# Designing an antibody against tubulin-specific chaperone A

The target is tubulin-specific chaperone A from Arthropoda.

Target sequence: MADPRVRQIFIKSGVVKRYAKEKISYEKEAEKEKQRLEKFRRENRDEHDIKKQEEVIQENLMMIPDCQRKLRAAYDELNDMLKNEKDLEEKDEYIKAKDVLKEAEPELA

Starting antibody Fv, with each chain numbered sequentially: VH: EVQLQQSGPELVKPGASVKVSCKASGYTFTDYDMYWVKQNHGESLEWIAYIFTDFDYAFYNQKFQGKATVTLDKSSSTAFMHLNSLTSEDSAVYYCARDSVFSDFWGQGTLVTVSA VL: QAVVTQESALTTSPGETVTLTCRSSTGAITDDNYANWVQEKPDHLFSGLIGVAGRRFPGVPARFSGSLTGDKAVLTITGAQTEDEAIYFCALRYGLEWVFGGGTKLTVL

Predicted structure:
């Protein structure tokens, strides 16, 4: 019978990693699309193409603060859980969760 | 062009195991995660598992815990799903799918038939 | 356990606008549920249509749009075409888990 606390640590570590990756993905996509907009402007693309590209950039930028907020909440929740469940510190899931927290820490803002 | 090519159909006996492969091409394998889906005879869909392709880390629907195991071979850009202790209830079409904030592609499906 | 509910079948005609709905047993669908829409054409041919924040995947015709309206997620096909005859699945994310709706069979006559 799996310990429910171990399963929850494992799931919450996945949530943290997912939000960190999503934030990074939005940041990378926003930068790529800004460079594409600059290219469109240099090429004198029509107004519809420019506006469409601007909308794509805004969609990505809007997602970054939202991802950061969700990441912070998930990070804090997992961190608190690990502090409360130190008797599990030798479990693979616990160790992995600490690695996830370390990996995600630079993405907190 | 993005493609997810799955291994061919499997006909097996109860109690056997199968390993379904999903080979990705047309993109950087570790940039997108993957999940596995079961399509039952009644055409309902069930999520089986999710795997971070850049990290040795997979999550399972509790219903499939112990039944399914998902692994990766990054050098061949291939994901695998191993199903053990097969019963007739495991007969289904199984799909891999790419998980992305911006795009989502599905494999063509792998028919698994468990017959006595 | 969350249940995702869709209309079982809808019929429309070429040129008509049709709306497919998706509901969560847990309450109003929010941006946290990452509502996705997937099309299944004959012989188990699945392709993604709508992803996060209502974004159309590359190559998806502009007549497909996704939104959150009231408590539900909505897929709208503006000017349905005969090739749109298919089964449409809604998928909602709860943490790391996806839950699929039962699918809507769309007939275009």
């Amino acid at each position: 019978m799996a310990d429910p606390r171990v399963r929850q640590i494992f799931i919450k570590s996945g949530v943290v990693k997912r939000y960190a990756k999503e934030k990074i993905s939005y940041e990378k996509e926003a930068e790529k699309e800004k460079q594409r907009l600059e290219k469109f402007r240099r090429e004198n693309r029509d107004e519809h193409d420019i506006k469409k590209q601007e909308e794509v950039i805004q969609e990505n930028l809007m997602m970054i603060p939202d991802c950061q907020r969700k990441l912070r909440a998930a990070y804090d929740e997992l961190n608190d859980m690990l502090k409360n469940e130190k008797d599990l510190e030798e479990k693979d899931e616990y160790i992995k969760a600490k690695d996830v927290l370390k990996e995600a820490e630079p993405e907190l803002a | 062009e993005v493609q997810l090519q799955q291994s061919g159909p499997e006909l097996v006996k109860p109690g056997a195991s199968v390993k379904v492969s999903c080979k990705a091409s047309g993109y950087t394998f570790t940039d997108y995660d993957m999940y596995w889906v079961k399509q039952n005879h009644g055409e309902s869909l069930e999520w089986i598992a999710y795997i971070f392709t850049d990290f040795d880390y997979a999550f399972y629907n509790q219903k499939f815990q112990g039944k399914a195991t998902v692994t990766l071979d990054k050098s061949s850009s291939t994901a695998f799903m191993h199903l053990n202790s097969l019963t007739s209830e495991d007969s289904a079409v199984y799909y891999c799918a790419r998980d992305s904030v911006f795009s989502d592609f599905w494999g063509q499906g792998t028919l698994v038939t468990v017959s006595a | 356990q969350a249940v995702v509910t869709q209309e079982s079948a809808l019929t429309t005609s070429p040129g008509e606008t049709v709306t497919l709905t998706c509901r969560s047993s847990t309450g109003a669908i929010t941006d946290d549920n990452y509502a996705n829409w997937v099309q299944e054409k004959p012989d188990h041919l699945f392709s993604g249509l709508i992803g996060v924040a209502g974004r159309r995947f590359p190559g998806v015709p502009a007549r497909f749009s996704g939104s959150l309206t009231g408590d539900k997620a909505v897929l709208t096909i503006t000017g349905a075409q005969t090739e749109d005859e298919a089964i449409y699945f809604c998928a909602l994310r709860y943490g790391l888990e996806w839950v699929f709706g039962g699918g809507t069979k769309l007939t275009v006559l």

All structures and binding outcomes here come from computation, not from experiments.

## Heavy CDR-H2 and the light-chain loops

Candidate 1. What does heavy D54S/light L96P do? Heavy Asp54 forms salt bridges with target Lys17 and Lys21, while light Leu96 rests against target Gly14, Val15 and Arg18.

Result: Predicted affinity decreases sharply, and the starting design stays. No reliable pose emerges. Losing the negative charge or constraining the loop with proline could be responsible, but the two effects cannot be separated.

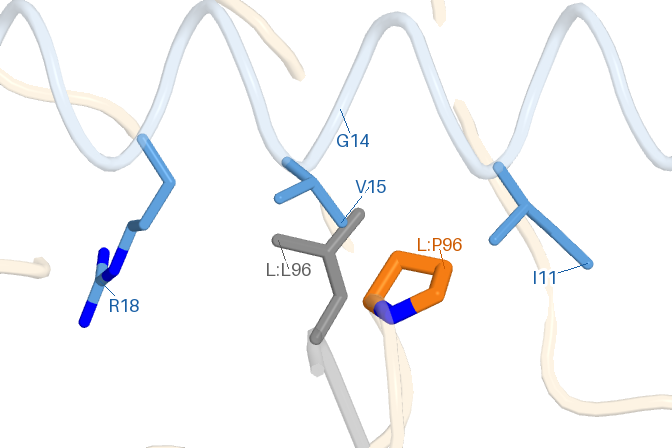
Light L96P, with the old side chain in gray, the new one in orange, and target Ile11, Gly14, Val15 and Arg18 in blue. Here and below, any dashes link polar atoms that lie close in one sampled model; the discussion ignores those that don't recur across predictions.

Candidate 2. How does heavy F59M fare, replacing a ring that lies against target Phe10 and Gly14?

Result: The prediction is about level, so the change is not kept. Met59 touches only Gly14, and heavy Tyr57 loses its hydrogen bond to target Ser13. The ring at position 59 seems to offer little net benefit.

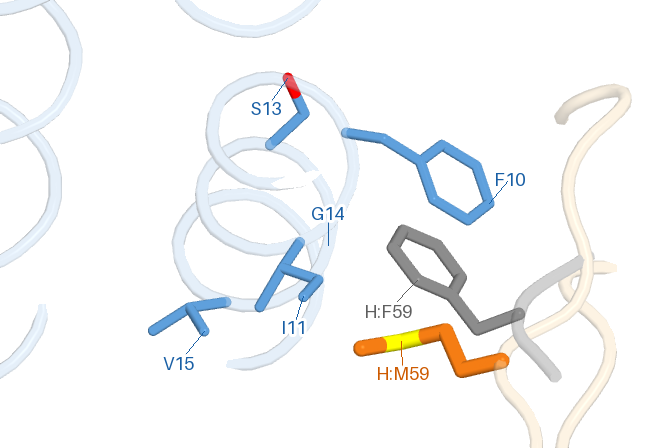
Heavy F59M beside target Phe10, Ser13 and Gly14.

Candidate 3. Light Asp31 only grazes target Lys70. What happens when light D31N removes its charge?

Result: Predicted affinity is essentially unchanged, and the starting design remains. Asn31 just brushes target Met63, which suggests a position too peripheral for its charge to matter much.

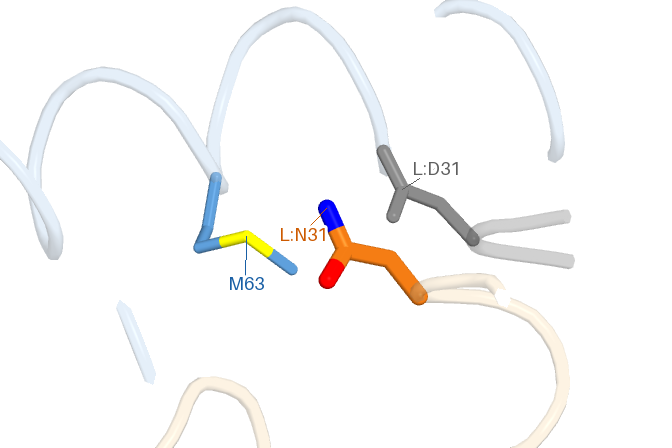
Light D31N near target Met63.

Candidate 4. What follows from heavy Y57S, given that the tyrosine contacts target Phe10 and Lys96 and hydrogen-bonds to Ser13?

Result: The two designs are comparable by the score, and tyrosine stays. Ser57 makes no lasting contact, and light Arg93 loses its salt bridge to target Glu22. The contacts do not explain why these losses cost so little.

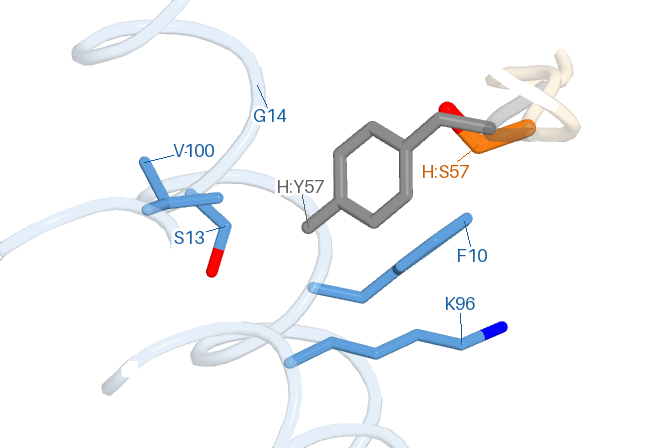
Heavy Y57S with target Phe10, Ser13 and Lys96.

Candidate 5. Heavy Asp54 pairs with target Lys17 and Lys21, and light Tyr34 both touches and hydrogen-bonds to target Glu22. How does heavy D54E/light Y34A compare?

Result: It comes out behind in the prediction and is dropped. Its pose is uncertain. Glutamate preserves the charge, so its extra length or the missing tyrosine may be the cause.

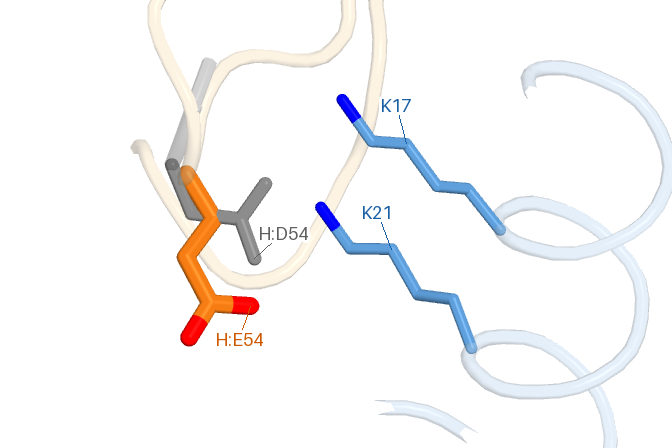
Heavy D54E beside target Lys17 and Lys21.

Candidate 6. What happens when heavy F59N puts a small amide in place of the ring against target Phe10 and Gly14?

Result: Predicted affinity increases greatly, making this the best design so far. Asn59 hydrogen-bonds to target Arg7. Farther away, heavy Thr53 and the backbone of heavy Thr30 gain hydrogen bonds to target Lys21, and heavy Asp31 gains a salt bridge to target Lys28, though a few other contacts lapse. Since methionine made no difference here, the likely benefit is the polar bond and the accompanying adjustment of the loops, beyond simply removing the ring.

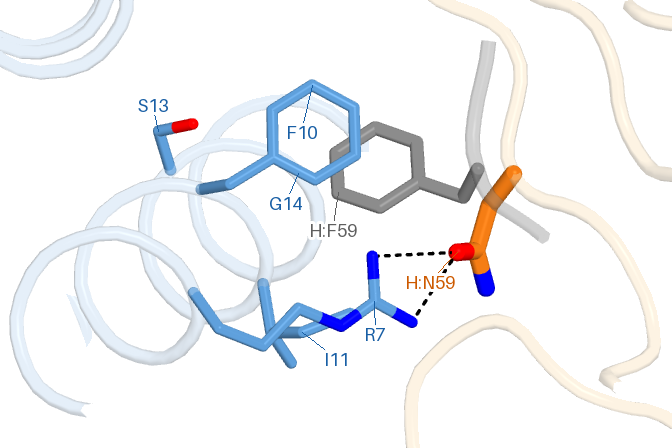
Heavy F59N with target Arg7, Phe10 and Gly14.

## CDR-H3 and CDR-L3

Candidate 7. With heavy Asn59 carried forward, what does heavy V101W do? The valine sits against target Glu22 and Tyr26.

Result: This candidate is superior by the score and becomes the best design so far. Trp101 spreads across target Arg18, Lys21, Glu22 and Ser25. Heavy Tyr32 gains a hydrogen bond to target Glu29 and light Tyr34 reaches target Tyr19, while light Arg93 loses its salt bridge to Glu22. The broad ring probably suits the long carbon stems of the target's charged side chains.

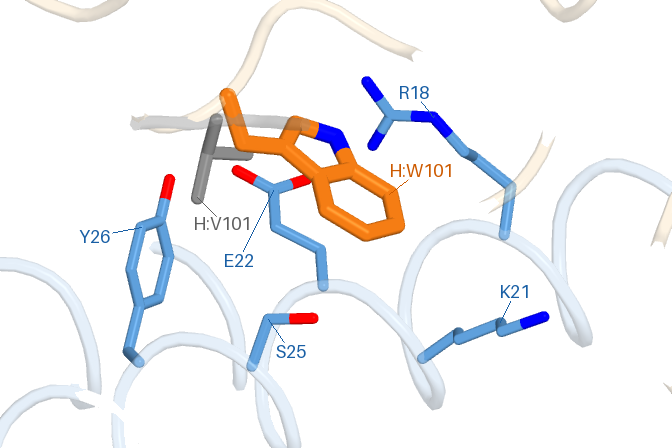
Heavy V101W among target Arg18, Lys21, Glu22, Ser25 and Tyr26.

Candidate 8. Light Arg93 leans on target Arg18, bringing two positive charges together. What is the effect of light R93W?

Result: The change is expected to reduce affinity severely and is not kept. The antibody cannot be placed with confidence. Although the repulsion is gone, the bulky ring may not fit among its present neighbours.

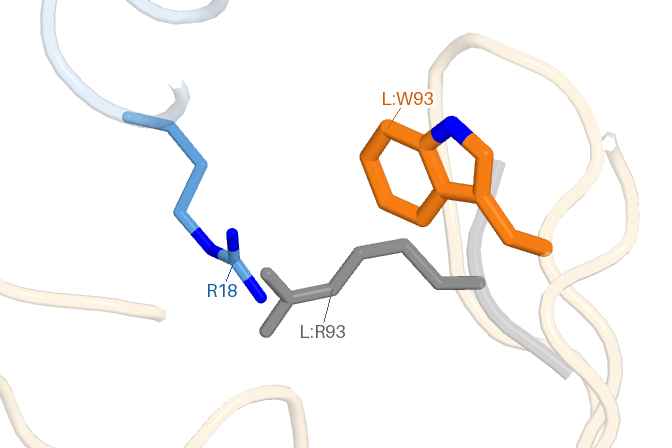
Light R93W, laid onto the earlier design's pose, beside target Arg18.

## CDR-H2 with CDR-H1 and CDR-L3

Candidate 9. Heavy Asn59 hydrogen-bonds to target Arg7. How does the reversal, heavy N59F, fare now that heavy Trp101 is present?

Result: It falls far behind in the prediction, so Asn59 stays. Phe59 touches target Phe10 instead of Arg7, and heavy-chain hydrogen bonds to target Lys21, Glu29 and Lys96 disappear. Asparagine appears to support contacts well beyond its own.

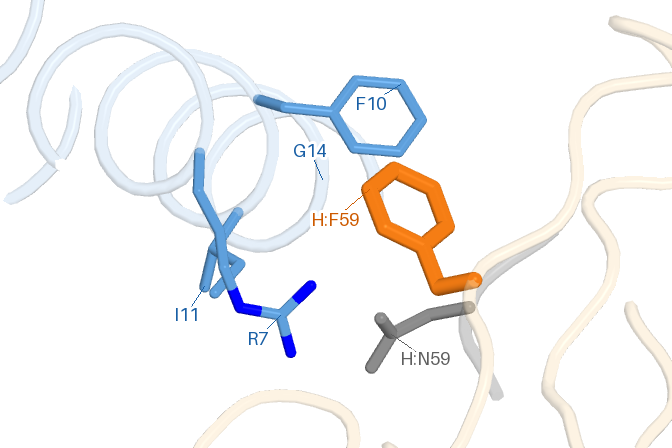
Heavy N59F near target Arg7 and Phe10.

Candidate 10. What about heavy Y57M/N59F? Tyr57 now lies against target Phe10 and Gly14 and hydrogen-bonds to the Phe10 backbone, while Asn59 bonds to target Arg7.

Result: The pair is far inferior by the score and is discarded. Both new residues contact Phe10, with Met59's counterpart Phe59 also meeting Gly14 and Met57 meeting target Lys96. Heavy Thr30, Asp31 and Tyr32 lose their polar links to the target, and hydrophobic contact apparently cannot compensate.

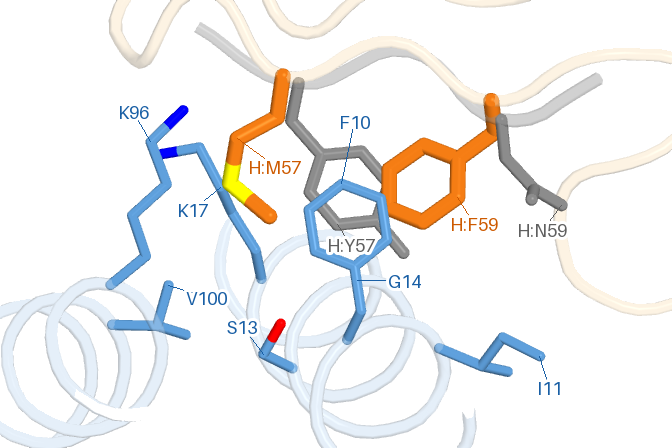
Heavy Y57M/N59F with target Phe10, Gly14 and Lys96.

Candidate 11. How does heavy Y57M/light R93W perform, replacing the tyrosine on target Phe10 and Gly14 and the arginine beside target Arg18?

Result: Predicted affinity decreases steeply, and neither change is kept. The antibody shifts, placing Met57 against target Phe10, Asp92, Glu93 and Lys96, and Trp93 against target Ile11. The same three CDR-H1 links are lost, so the new placement probably suits that loop poorly.

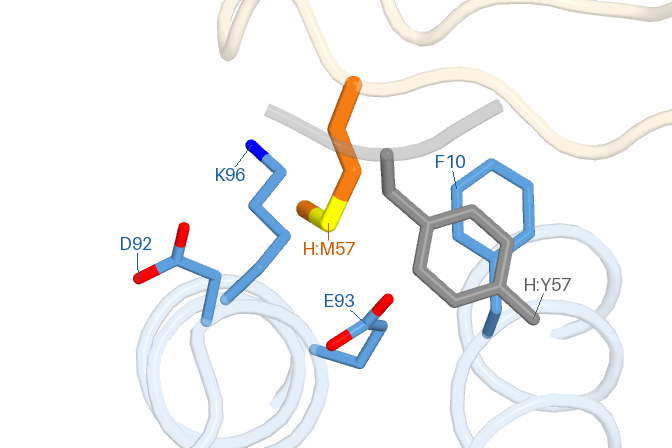
Heavy Y57M, with the old binder laid onto the new pose, near target Phe10, Asp92, Glu93 and Lys96.

Candidate 12. Heavy Thr53 hydrogen-bonds to target Lys21. What happens when heavy T53V exchanges its hydroxyl for a methyl?

Result: This is expected to reduce affinity greatly, and threonine remains. Val53 has no stable target contact, and the three CDR-H1 links vanish, despite gains at heavy Tyr50 and light Arg93. Because the two residues are similar in size, the hydroxyl is probably what matters.

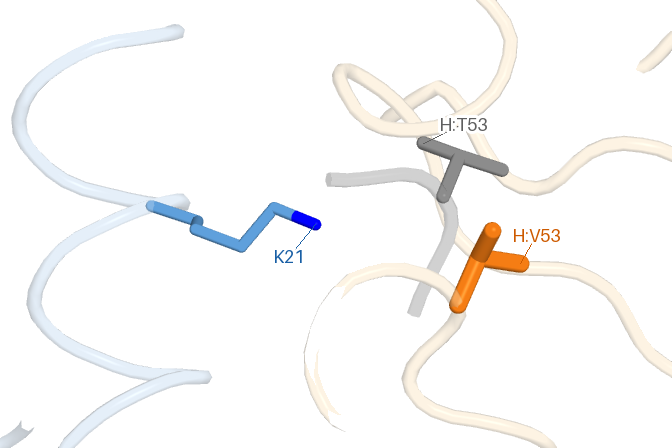
Heavy T53V beside target Lys21.

Candidate 13. What does heavy Y32N/Y57I do? Tyr32 hydrogen-bonds to target Glu29, and Tyr57 engages target Phe10 and Gly14.

Result: By the score it is far inferior, and it is set aside. The pose moves, Asn32 finds no steady partner, and Ile57 only skims the surface. Heavy Asp31 also loses target Lys28. The shorter side chains may lack the necessary reach, though neither can be blamed alone.

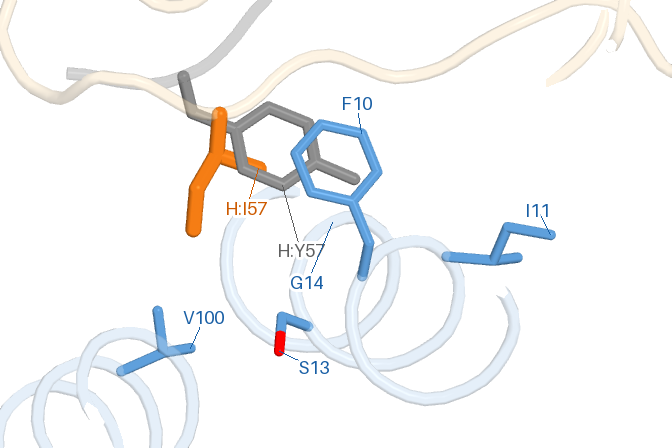
Heavy Y57I with target Phe10, Ser13, Gly14 and Val100.

Candidate 14. How does heavy N59F/light R93W compare, given that Asn59 bonds to target Arg7 and Arg93 adjoins target Arg18?

Result: It comes out far behind in the prediction and is not adopted. In a shifted pose, both rings meet target Ile11, and Phe59 also touches Phe10. The three CDR-H1 links break again. Each change was already unfavorable alone, so both may contribute.

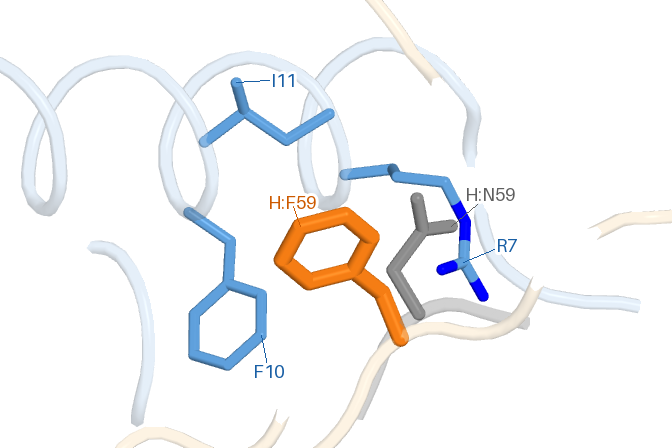
Heavy N59F, with the old binder laid onto the new pose, near target Arg7, Phe10 and Ile11.

Candidate 15. What does heavy Y57M do by itself, removing the ring on target Phe10 and Gly14 along with its bond to the backbone?

Result: Predicted affinity decreases by a wide margin, so Tyr57 stays. Met57 contacts target Phe10 and Ser13, but heavy Asn59 loses target Arg7 and heavy Thr53 loses target Lys21. Serine was tolerated here in the starting design, which suggests that tyrosine matters mainly in the arrangement reached since then.

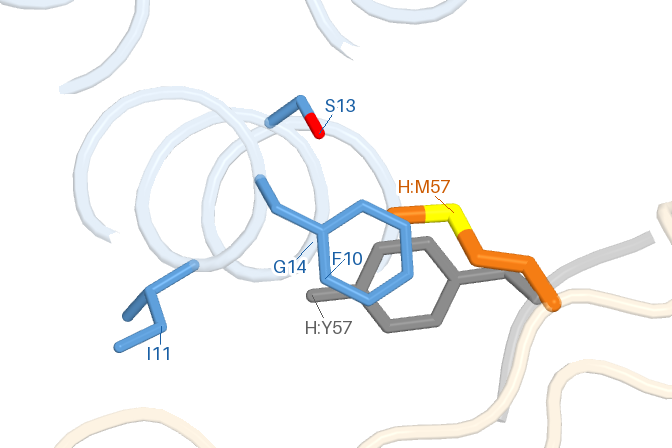
Heavy Y57M beside target Phe10, Ser13 and Gly14.

## CDR-L3 and the CDR-H1 edge

Candidate 16. Light Arg93 lies against the like-charged target Arg18, while light Trp98 has no consistent target contact. What follows from light R93W/W98V?

Result: The pair comes out ahead in the prediction and becomes the best design so far. Trp93 rests on Arg18, and Val98 makes no steady contact. Heavy Tyr50 regains packing against Arg18. Light Tyr34 gains a hydrogen bond to target Lys70, while light Asp32 trades its salt bridge with that lysine for packing. R93W alone was strongly unfavorable in this same background, so the smaller residue at 98 plausibly makes room for the new ring. W98V alone is untested.

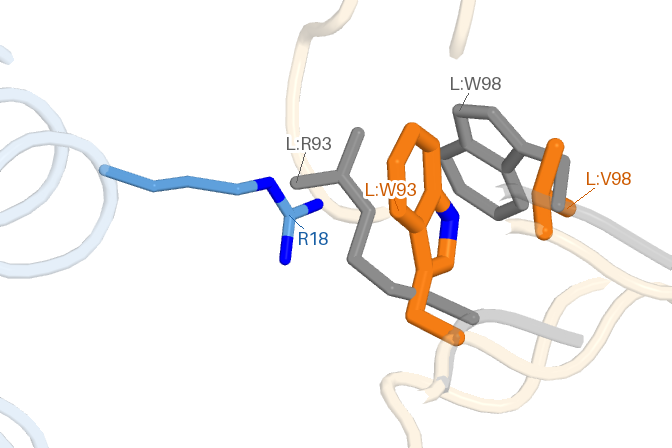
Light R93W/W98V with target Arg18.

Candidate 17. What does heavy D31G/light L96W do? Heavy Asp31 forms a salt bridge with target Lys28, and light Leu96 touches target Gly14 and Arg18.

Result: The pair is expected to reduce affinity sharply and is dropped. No dependable pose is found. The missing salt bridge, crowding by tryptophan, or both could account for this.

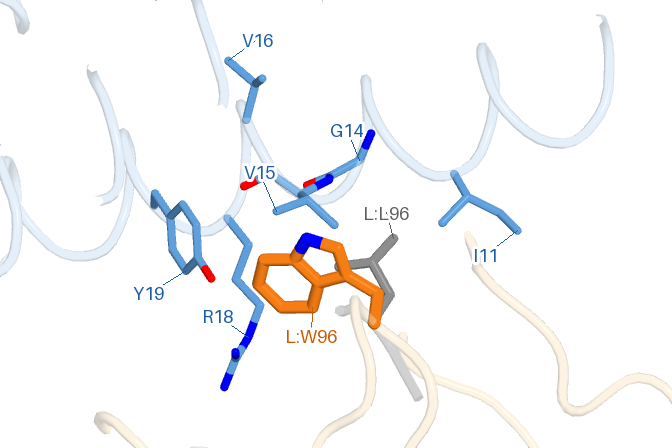
Light L96W, laid onto the earlier design's pose, near target Gly14, Val15 and Arg18.

## The whole interface

The best design overall is candidate 16, which carries heavy F59N/V101W and light R93W/W98V. Its predicted affinity is far above that of the start, and its interface is modelled with confidence.

Final sequence: VH: EVQLQQSGPELVKPGASVKVSCKASGYTFTDYDMYWVKQNHGESLEWIAYIFTDFDYANYNQKFQGKATVTLDKSSSTAFMHLNSLTSEDSAVYYCARDSWFSDFWGQGTLVTVSA VL: QAVVTQESALTTSPGETVTLTCRSSTGAITDDNYANWVQEKPDHLFSGLIGVAGRRFPGVPARFSGSLTGDKAVLTITGAQTEDEAIYFCALWYGLEVVFGGGTKLTVL

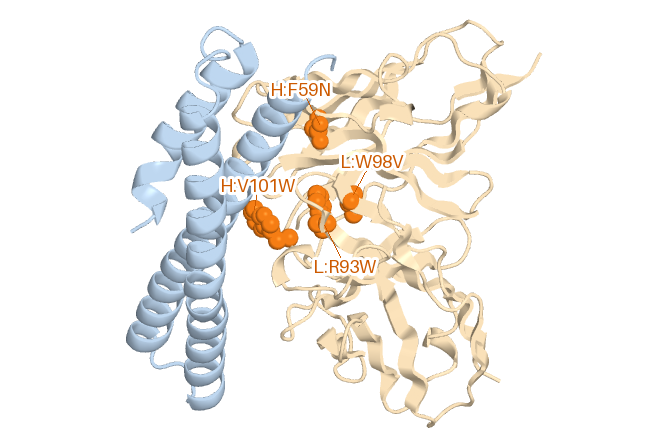
The final complex, with the target in pale blue, the binder in pale orange, and side chains that differ from the start as orange spheres.

The predictions favor acidic and hydrogen-bonding partners for this helical, largely positive surface. Heavy Asp31 pairs with target Lys28, heavy Asp33 with Lys21, heavy Asp54 with Lys17 and Lys21, and heavy Asp99 with Arg18. Single changes most clearly support an amide at heavy 59 for target Arg7, a hydroxyl at heavy 53 for target Lys21 and, alongside these, tyrosine at heavy 57 for target Phe10.

They also favor aromatic cover around target Arg18 and Glu22, from heavy Trp101 and from light Trp93 when paired with light Val98. Heavy Tyr50, Phe52 and Phe55 add packing but are never varied.

The changes to avoid are hydrophobic replacements at heavy 53, 57 or 59 once the polar network is present, and light Trp93 with light Trp98 retained. Paired changes also argue, less directly, against proline or tryptophan at light 96, and for keeping heavy Asp31, Tyr32 and Asp54 and light Tyr34.